# Minibinder edits against a DUF2383 domain-containing protein from Inconstantimicrobium porci

Target sequence: MIVLVEVDKDIKNLNKYLEGIYMAINTFEHYVSMAKEEKNLSLLKDIELQFKSSAVDIINRIIDLGGKSKDEASLIGKVSETFINIKDKIMVQNDDQLLTEAYKYIETGLKMGNKFLNENELTTKSREIVVQDLKKQNALLDTFPSKIPLKK

Starting binder sequence: MSERDRRLKEQGARAFMEYMEENGITLVQPMSEEDIVRELLKPPGLGFLLVKATRPDGEPHFLALDVDRKEAEVVLLDLDRNKVASETVPLNA

The predicted pose of the binder on its target:
């Protein structure tokens, strides 16, 4: 009884985290489309690949719990609709601004991810997976060129 | 599902298998070309595959395949998911 309630909540919360990963994938797909210089394109594609890797880790955990990975078409549809409403607000004039925007996105995602961990119940194993995923996201910040302006 | 989408994923699957053969990489769970295409087509339709692999020296790794409309990228990753090597193959629809 208690185990079943924990598992159902675990799956629900992992799908909530996965929604954030899908949003990150969509956002970085958009950044990739805007890149002008090859080195910046490669960096953004590598970061997008890391978010796709994160999605696989969360999906596999949901499957291991006996759940459905994306909560069906509604989760994917919600993320796509939300992103359509946001993408036109991403306005950059050059690759330096693009990389600054990408850097800030990851920083914001880390803050939201830590908030997610504090506000949502997860089993020990699911929490460990999310914690390790956030550590990998934090490491992505080190892949950016050191000259990227940071906002005060 | 479009016939174009399947053809791109079939080309990606071949690039994945060719990379494995050229570099002596084996998968922990063997996959046929059809298995790879099936995984690439699974919802949510990311065109992405990530599987456990072993280098020729027996060292455990991950091998990823990322297929889009223009190219397939095969990426060898260490256990920490750091990129060790990659190859990009252009695709023809």

All structures and binding outcomes here are computed predictions, not measurements.

## Strand 1 and the loop before it

The first mutant is F48Q, on the binder's strand 1, where F48 lies against helical target residues L49, K52, S53 and V56. Checked in silico, it looks like a major downgrade from the reference, the best design so far and for now the starting one. No reliable bound arrangement emerges. A polar amide is probably a poor substitute for a broad ring over this largely nonpolar surface.

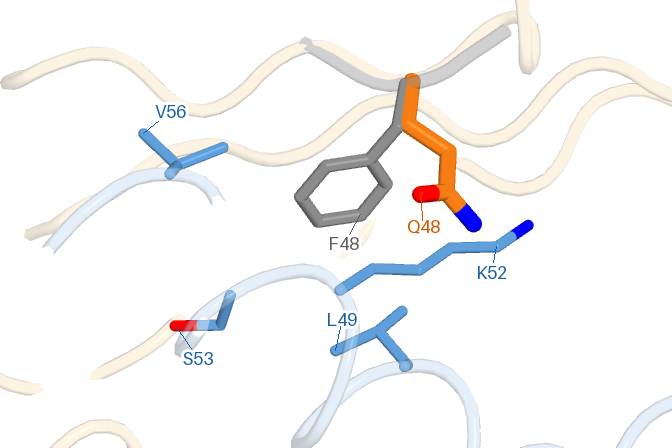
F48Q laid onto the earlier design's pose, with the old side chain in gray, the new one in orange and target L49, K52, S53 and V56 in blue. Only one of the repeated predictions is pictured each time, with dashes for its possible hydrogen bonds; the description keeps to bonds found in a majority of the models.

L50N changes a leucine on the same strand that rests on target S53 and V56. As a result of the edit, predicted affinity decreases sharply. The mutant has no dependable pose, perhaps because asparagine is too short and polar to cover the valine.

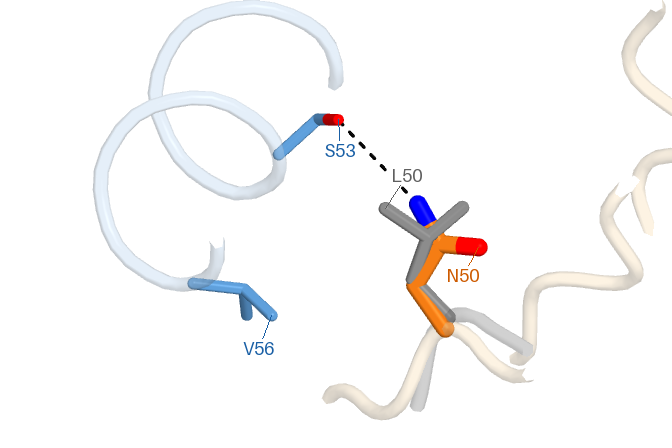
L50N beside target S53 and V56.

F48M puts methionine in place of the ring that covers target L49, K52, S53 and V56. The predicted call: much worse. The binder cannot be placed with confidence. Methionine is hydrophobic but slim and flexible, which suggests that the ring's shape matters as well as its greasiness.

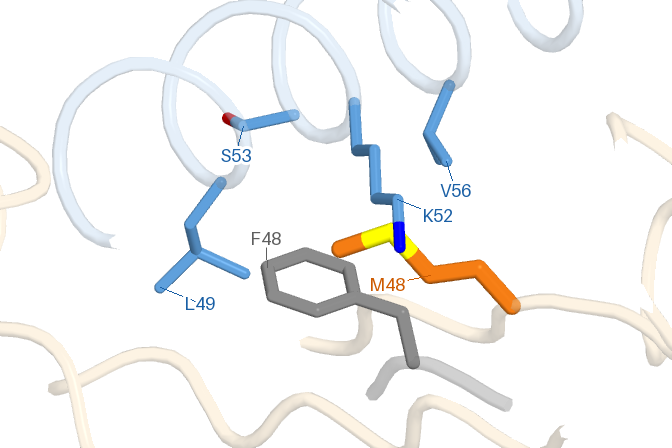
F48M facing target L49, K52, S53 and V56.

P44M+F48Q alters that ring along with a loop proline that touches target Y22, I59 and I76. With both edits in place, modelled binding falls steeply, and the pose is uncertain. F48Q does the same alone, so this shows only that P44M does not rescue it.

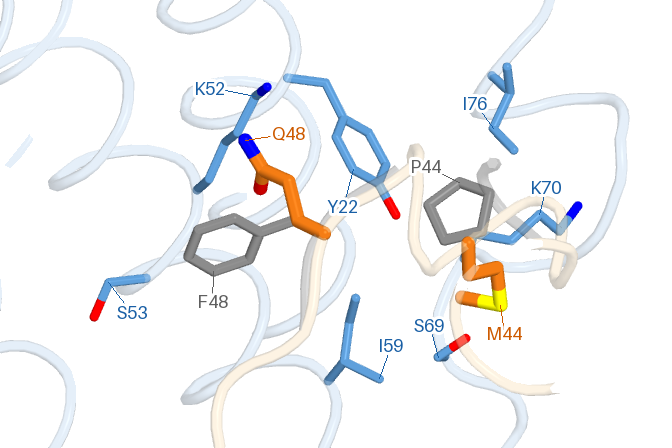
P44M+F48Q laid onto the earlier design's pose, with target Y22, K52, S53, I59, S69, K70 and I76.

L50D replaces the leucine over target S53 and V56 with an acid. Taken alone, it is predicted to bind far less tightly than the reference. Again there is no trustworthy pose. Aspartate offers little nonpolar surface to V56, and its charge may clash with nearby target D57.

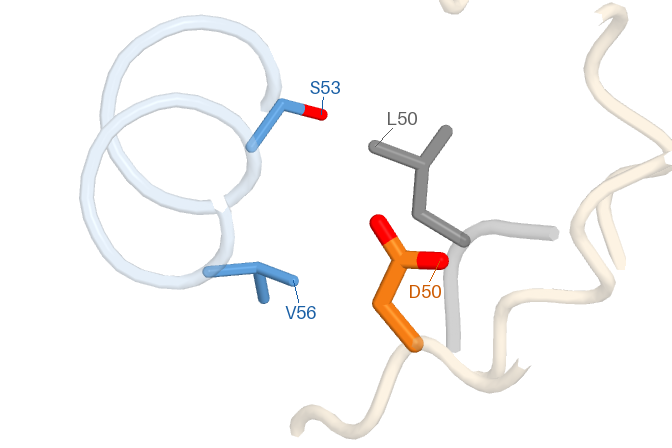
L50D beside target S53 and V56.

## The loops and the strands between them

L41F enlarges a binder loop residue that has no lasting contact with the target. The short version: better predicted binding. F41 makes no lasting contact either, so the contacts do not explain the gain, though the ring might help settle the loop. L41F is carried forward as the new reference.

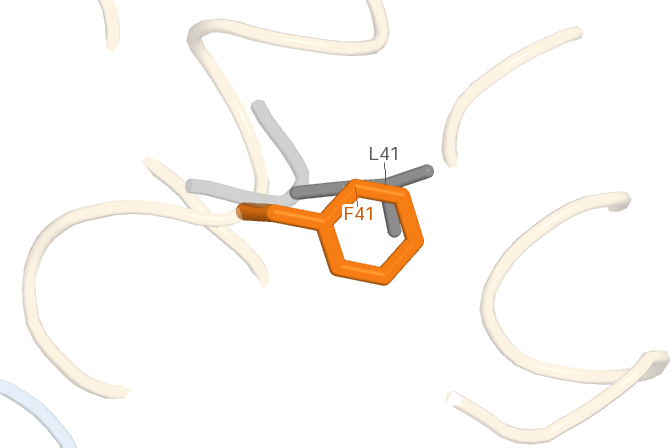
L41F, with no target residue near enough to be drawn.

F48M+K83E swaps the ring over target L49, K52, S53 and V56 and reverses the charge of a loop lysine that forms a salt bridge with target D46. Checked in silico, the pair looks like a severe downgrade. No convincing complex forms. An acid facing D46 should be unfavorable, but F48M is already very damaging alone, so the cost of K83E is unknown.

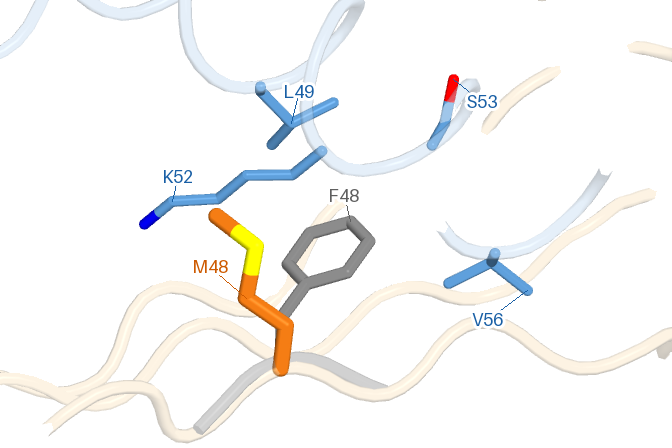
F48M laid onto the earlier design's pose, with target L49, K52, S53 and V56.

R81W changes a binder loop arginine that hydrogen-bonds to target Q50 through its backbone, hydrogen-bonds to S53 and forms a salt bridge with D57, while sitting near the like charge of K136. As a result of the edit, expected affinity decreases greatly. The mutant finds no reliable pose. Tryptophan cannot pair with the acid, and its rigid bulk probably fits this polar site badly.

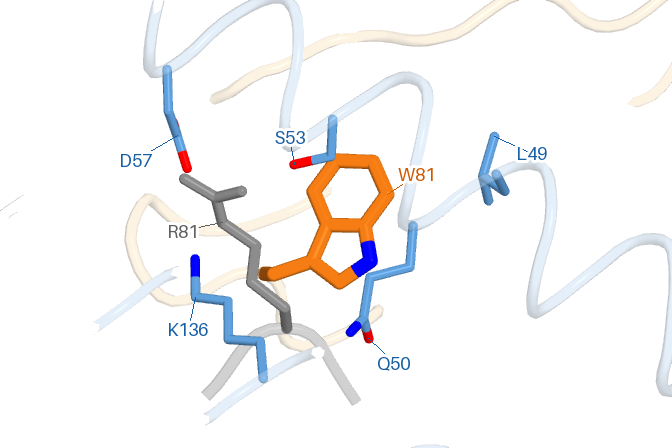
R81W among target L49, Q50, S53, D57 and K136.

F48Q+R81K edits both the ring over target L49, K52, S53 and V56 and the arginine that meets Q50, S53 and D57. The computed call: far worse, with the binder's position unresolved. Lysine keeps the charge with fewer hydrogen-bond donors, but F48Q could account for the whole loss, so whether lysine would serve remains open.

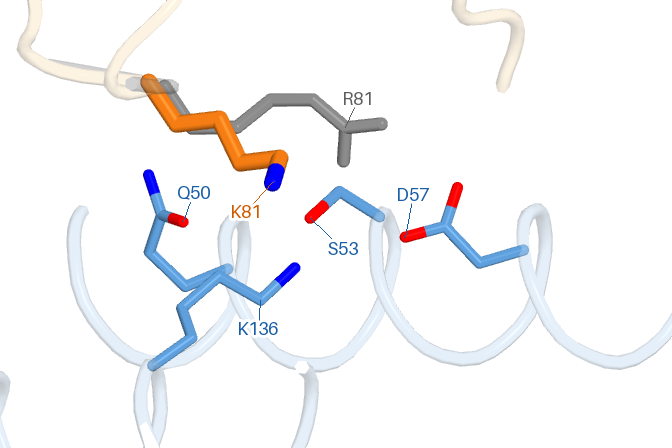
R81K laid onto the earlier design's pose, with target Q50, S53, D57 and K136.

P44S+L50F replaces the loop proline, which in this reference touches target Y22, and the leucine on target S53 and V56. With the pair in place, predicted binding stays about level. The pose shifts: S44 hydrogen-bonds to target K52, F50 keeps both of the leucine's contacts, and binder F41 now reaches target A55, V56 and I59. A larger nonpolar residue seems tolerable at 50, although the two edits could be offsetting each other. Neither is kept.

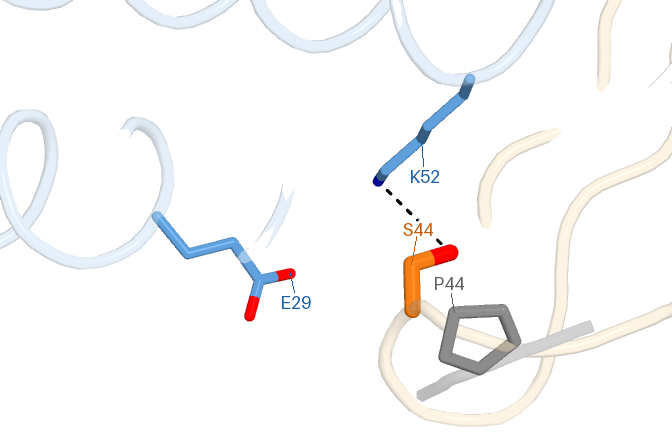
P44S with target E29 and K52, the old binder laid onto the new pose.

V67L lengthens a valine on the binder's strand 2 that makes no regular contact with the target. On its own, this mutant is expected to bind less tightly than the reference. L67 also stays clear of the target, leaving the loss unexplained by contacts. It may disturb the binder's own packing.

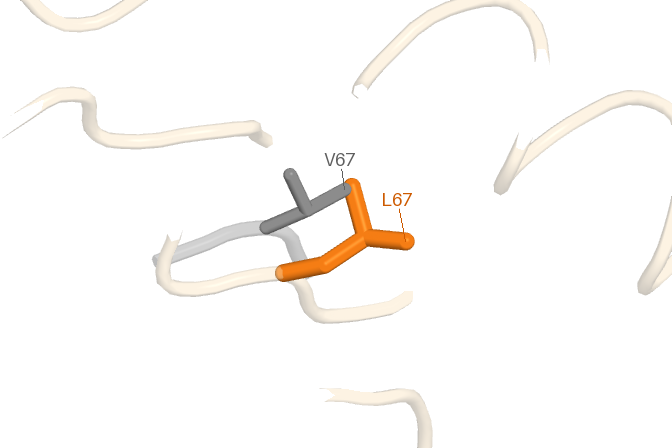
V67L, with no target residue within drawing range.

## Opposite target S53 and D57

R81I puts a branched hydrophobe in place of the arginine that engages target Q50, S53 and D57 near K136. The short version: likely worse binding in the model. I81 merely leans on Q50, and the arginine's hydrogen bonds and salt bridge are gone. Binder L50 also loses target V56, while binder K42 gains a hydrogen bond to target N60 and binder P44 gains contacts with target Y22 and E72. These apparently do not make up for the lost polar network. The drop is milder than with tryptophan, perhaps because isoleucine is easier to accommodate.

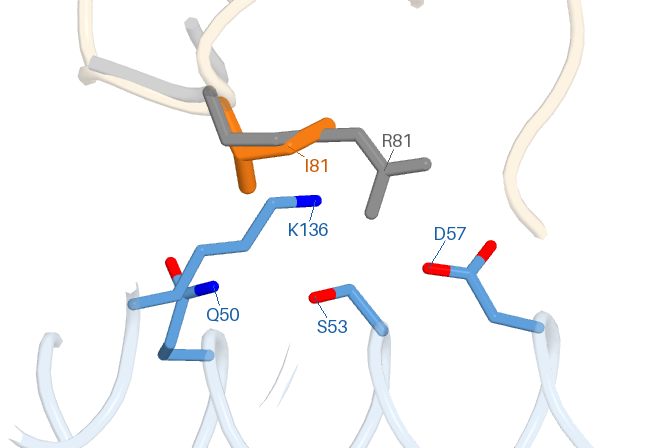
R81I among target Q50, S53, D57 and K136.

L50R brings a long, positive side chain to the leucine's place on target S53 and V56. Checked in silico, it looks like an upgrade. R50 still lies against V56, hydrogen-bonds to both the side chain and backbone of S53, and forms a salt bridge with target D57. Binder R81 trades its S53 bond for more bonds to target Q50, and the backbone of binder D80 bonds to target K136. Arginine likely suits the site because its hydrocarbon stem covers the valine while its tip reaches the acid, whereas asparagine and aspartate offer neither feature. The reference becomes L41F+L50R.

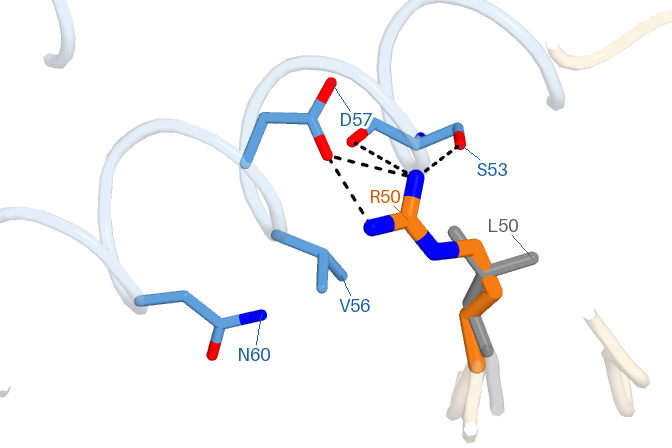
L50R alongside target S53, V56, D57 and N60.

R50E reverses the charge of this arginine, which contacts target S53, V56 and D57. As a result of the edit, computed affinity decreases by a wide margin. E50 keeps a hydrogen bond to S53 but loses V56 and sets a negative charge beside D57. Binder R81 also gives up its backbone-mediated bonds with target Q50. Turning a salt bridge into repulsion is the likely cause, in keeping with the result for aspartate.

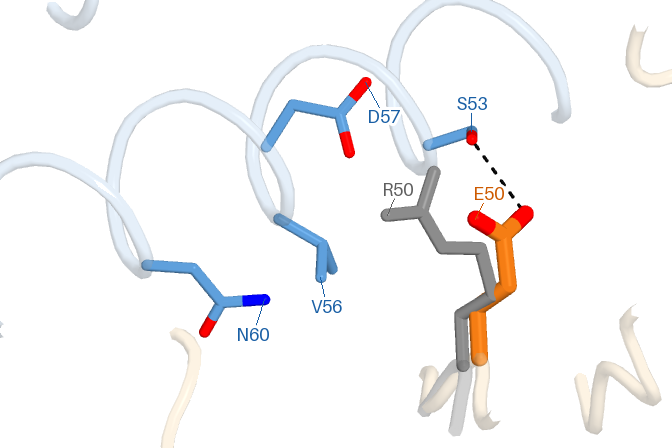
R50E alongside target S53, V56, D57 and N60.

## The outer loops and strand 3

K42M+N82L makes two binder loop residues hydrophobic, neither of which has a persistent target contact in the reference. The predicted call: better. M42 settles against target I25, K52 and A55, while L82 makes no lasting contact. Binder F41 picks up target I76 and binder P44 picks up target E29, although the contacts of binder P43 with target E72 and binder D80 with target K136 disappear. The methionine's new nonpolar contacts are a plausible explanation, but neither edit is tested alone. Both join the reference.

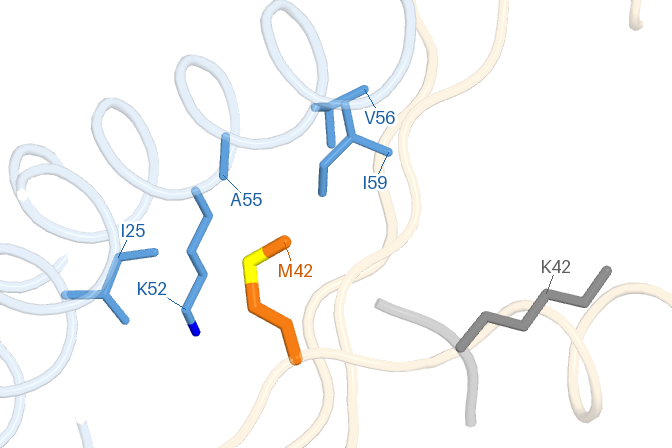
K42M with target I25, K52, A55, V56 and I59, the old binder laid onto the new pose.

E71D+D80P shortens a strand 3 glutamate that forms a salt bridge with target K45, and replaces a loop aspartate that only grazes target K136. With these edits in place, modelled binding falls a long way. Neither new residue holds a target contact, and the pose shifts. Binder F41 loses target I76 and binder M42 loses target I25 and K52, while binder L46 moves onto I25. Aspartate may be too short to reach K45, and proline may distort the loop carrying R81, but their effects cannot be separated.

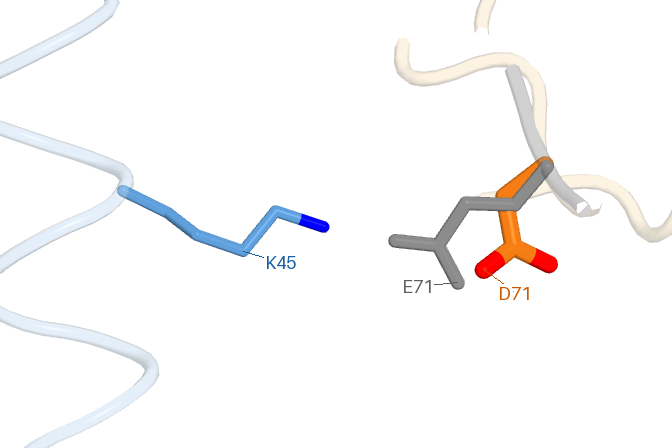
E71D and target K45.

## The full interface

The best design overall is L41F+K42M+L50R+N82L, which has a confidently modelled interface and is predicted to bind far better than the starting design.

Final binder sequence: MSERDRRLKEQGARAFMEYMEENGITLVQPMSEEDIVRELFMPPGLGFLRVKATRPDGEPHFLALDVDRKEAEVVLLDLDRLKVASETVPLNA

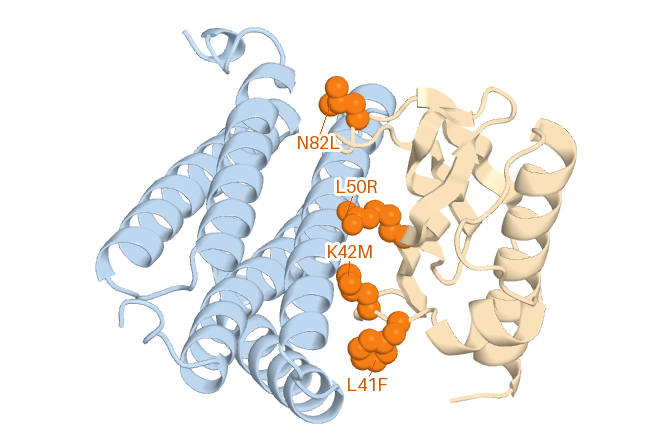
The final complex, with the target in pale blue, the binder in pale orange and side chains that differ from the start as orange spheres.

## What the target wants

The predictions favor a nonpolar center with matched charges around it. At binder position 48, they favor phenylalanine across target L49, K52, S53 and V56, with binder V75 also covering L49. Position 50 needs enough hydrocarbon to cover target V56 and does best with arginine, which also reaches S53 and D57. Arginine is favored at 81 too, where in the final design it hydrogen-bonds to target Q50 and S54 and forms salt bridges with D57 and D133.

In the loop before strand 1, the favored design has hydrophobic F41 and P43 against target I76, and M42 against target I25, K52 and A55. It also retains salt bridges from binder D66, E71 and K83 to target K52, K45 and D46 respectively, though none is tested by a single edit.

The predictions argue against glutamine or methionine at 48, asparagine or an acid at 50, tryptophan or isoleucine at 81, and the combination E71D+D80P. They also disfavor leucine at 67, a reminder that a residue can matter without touching the target.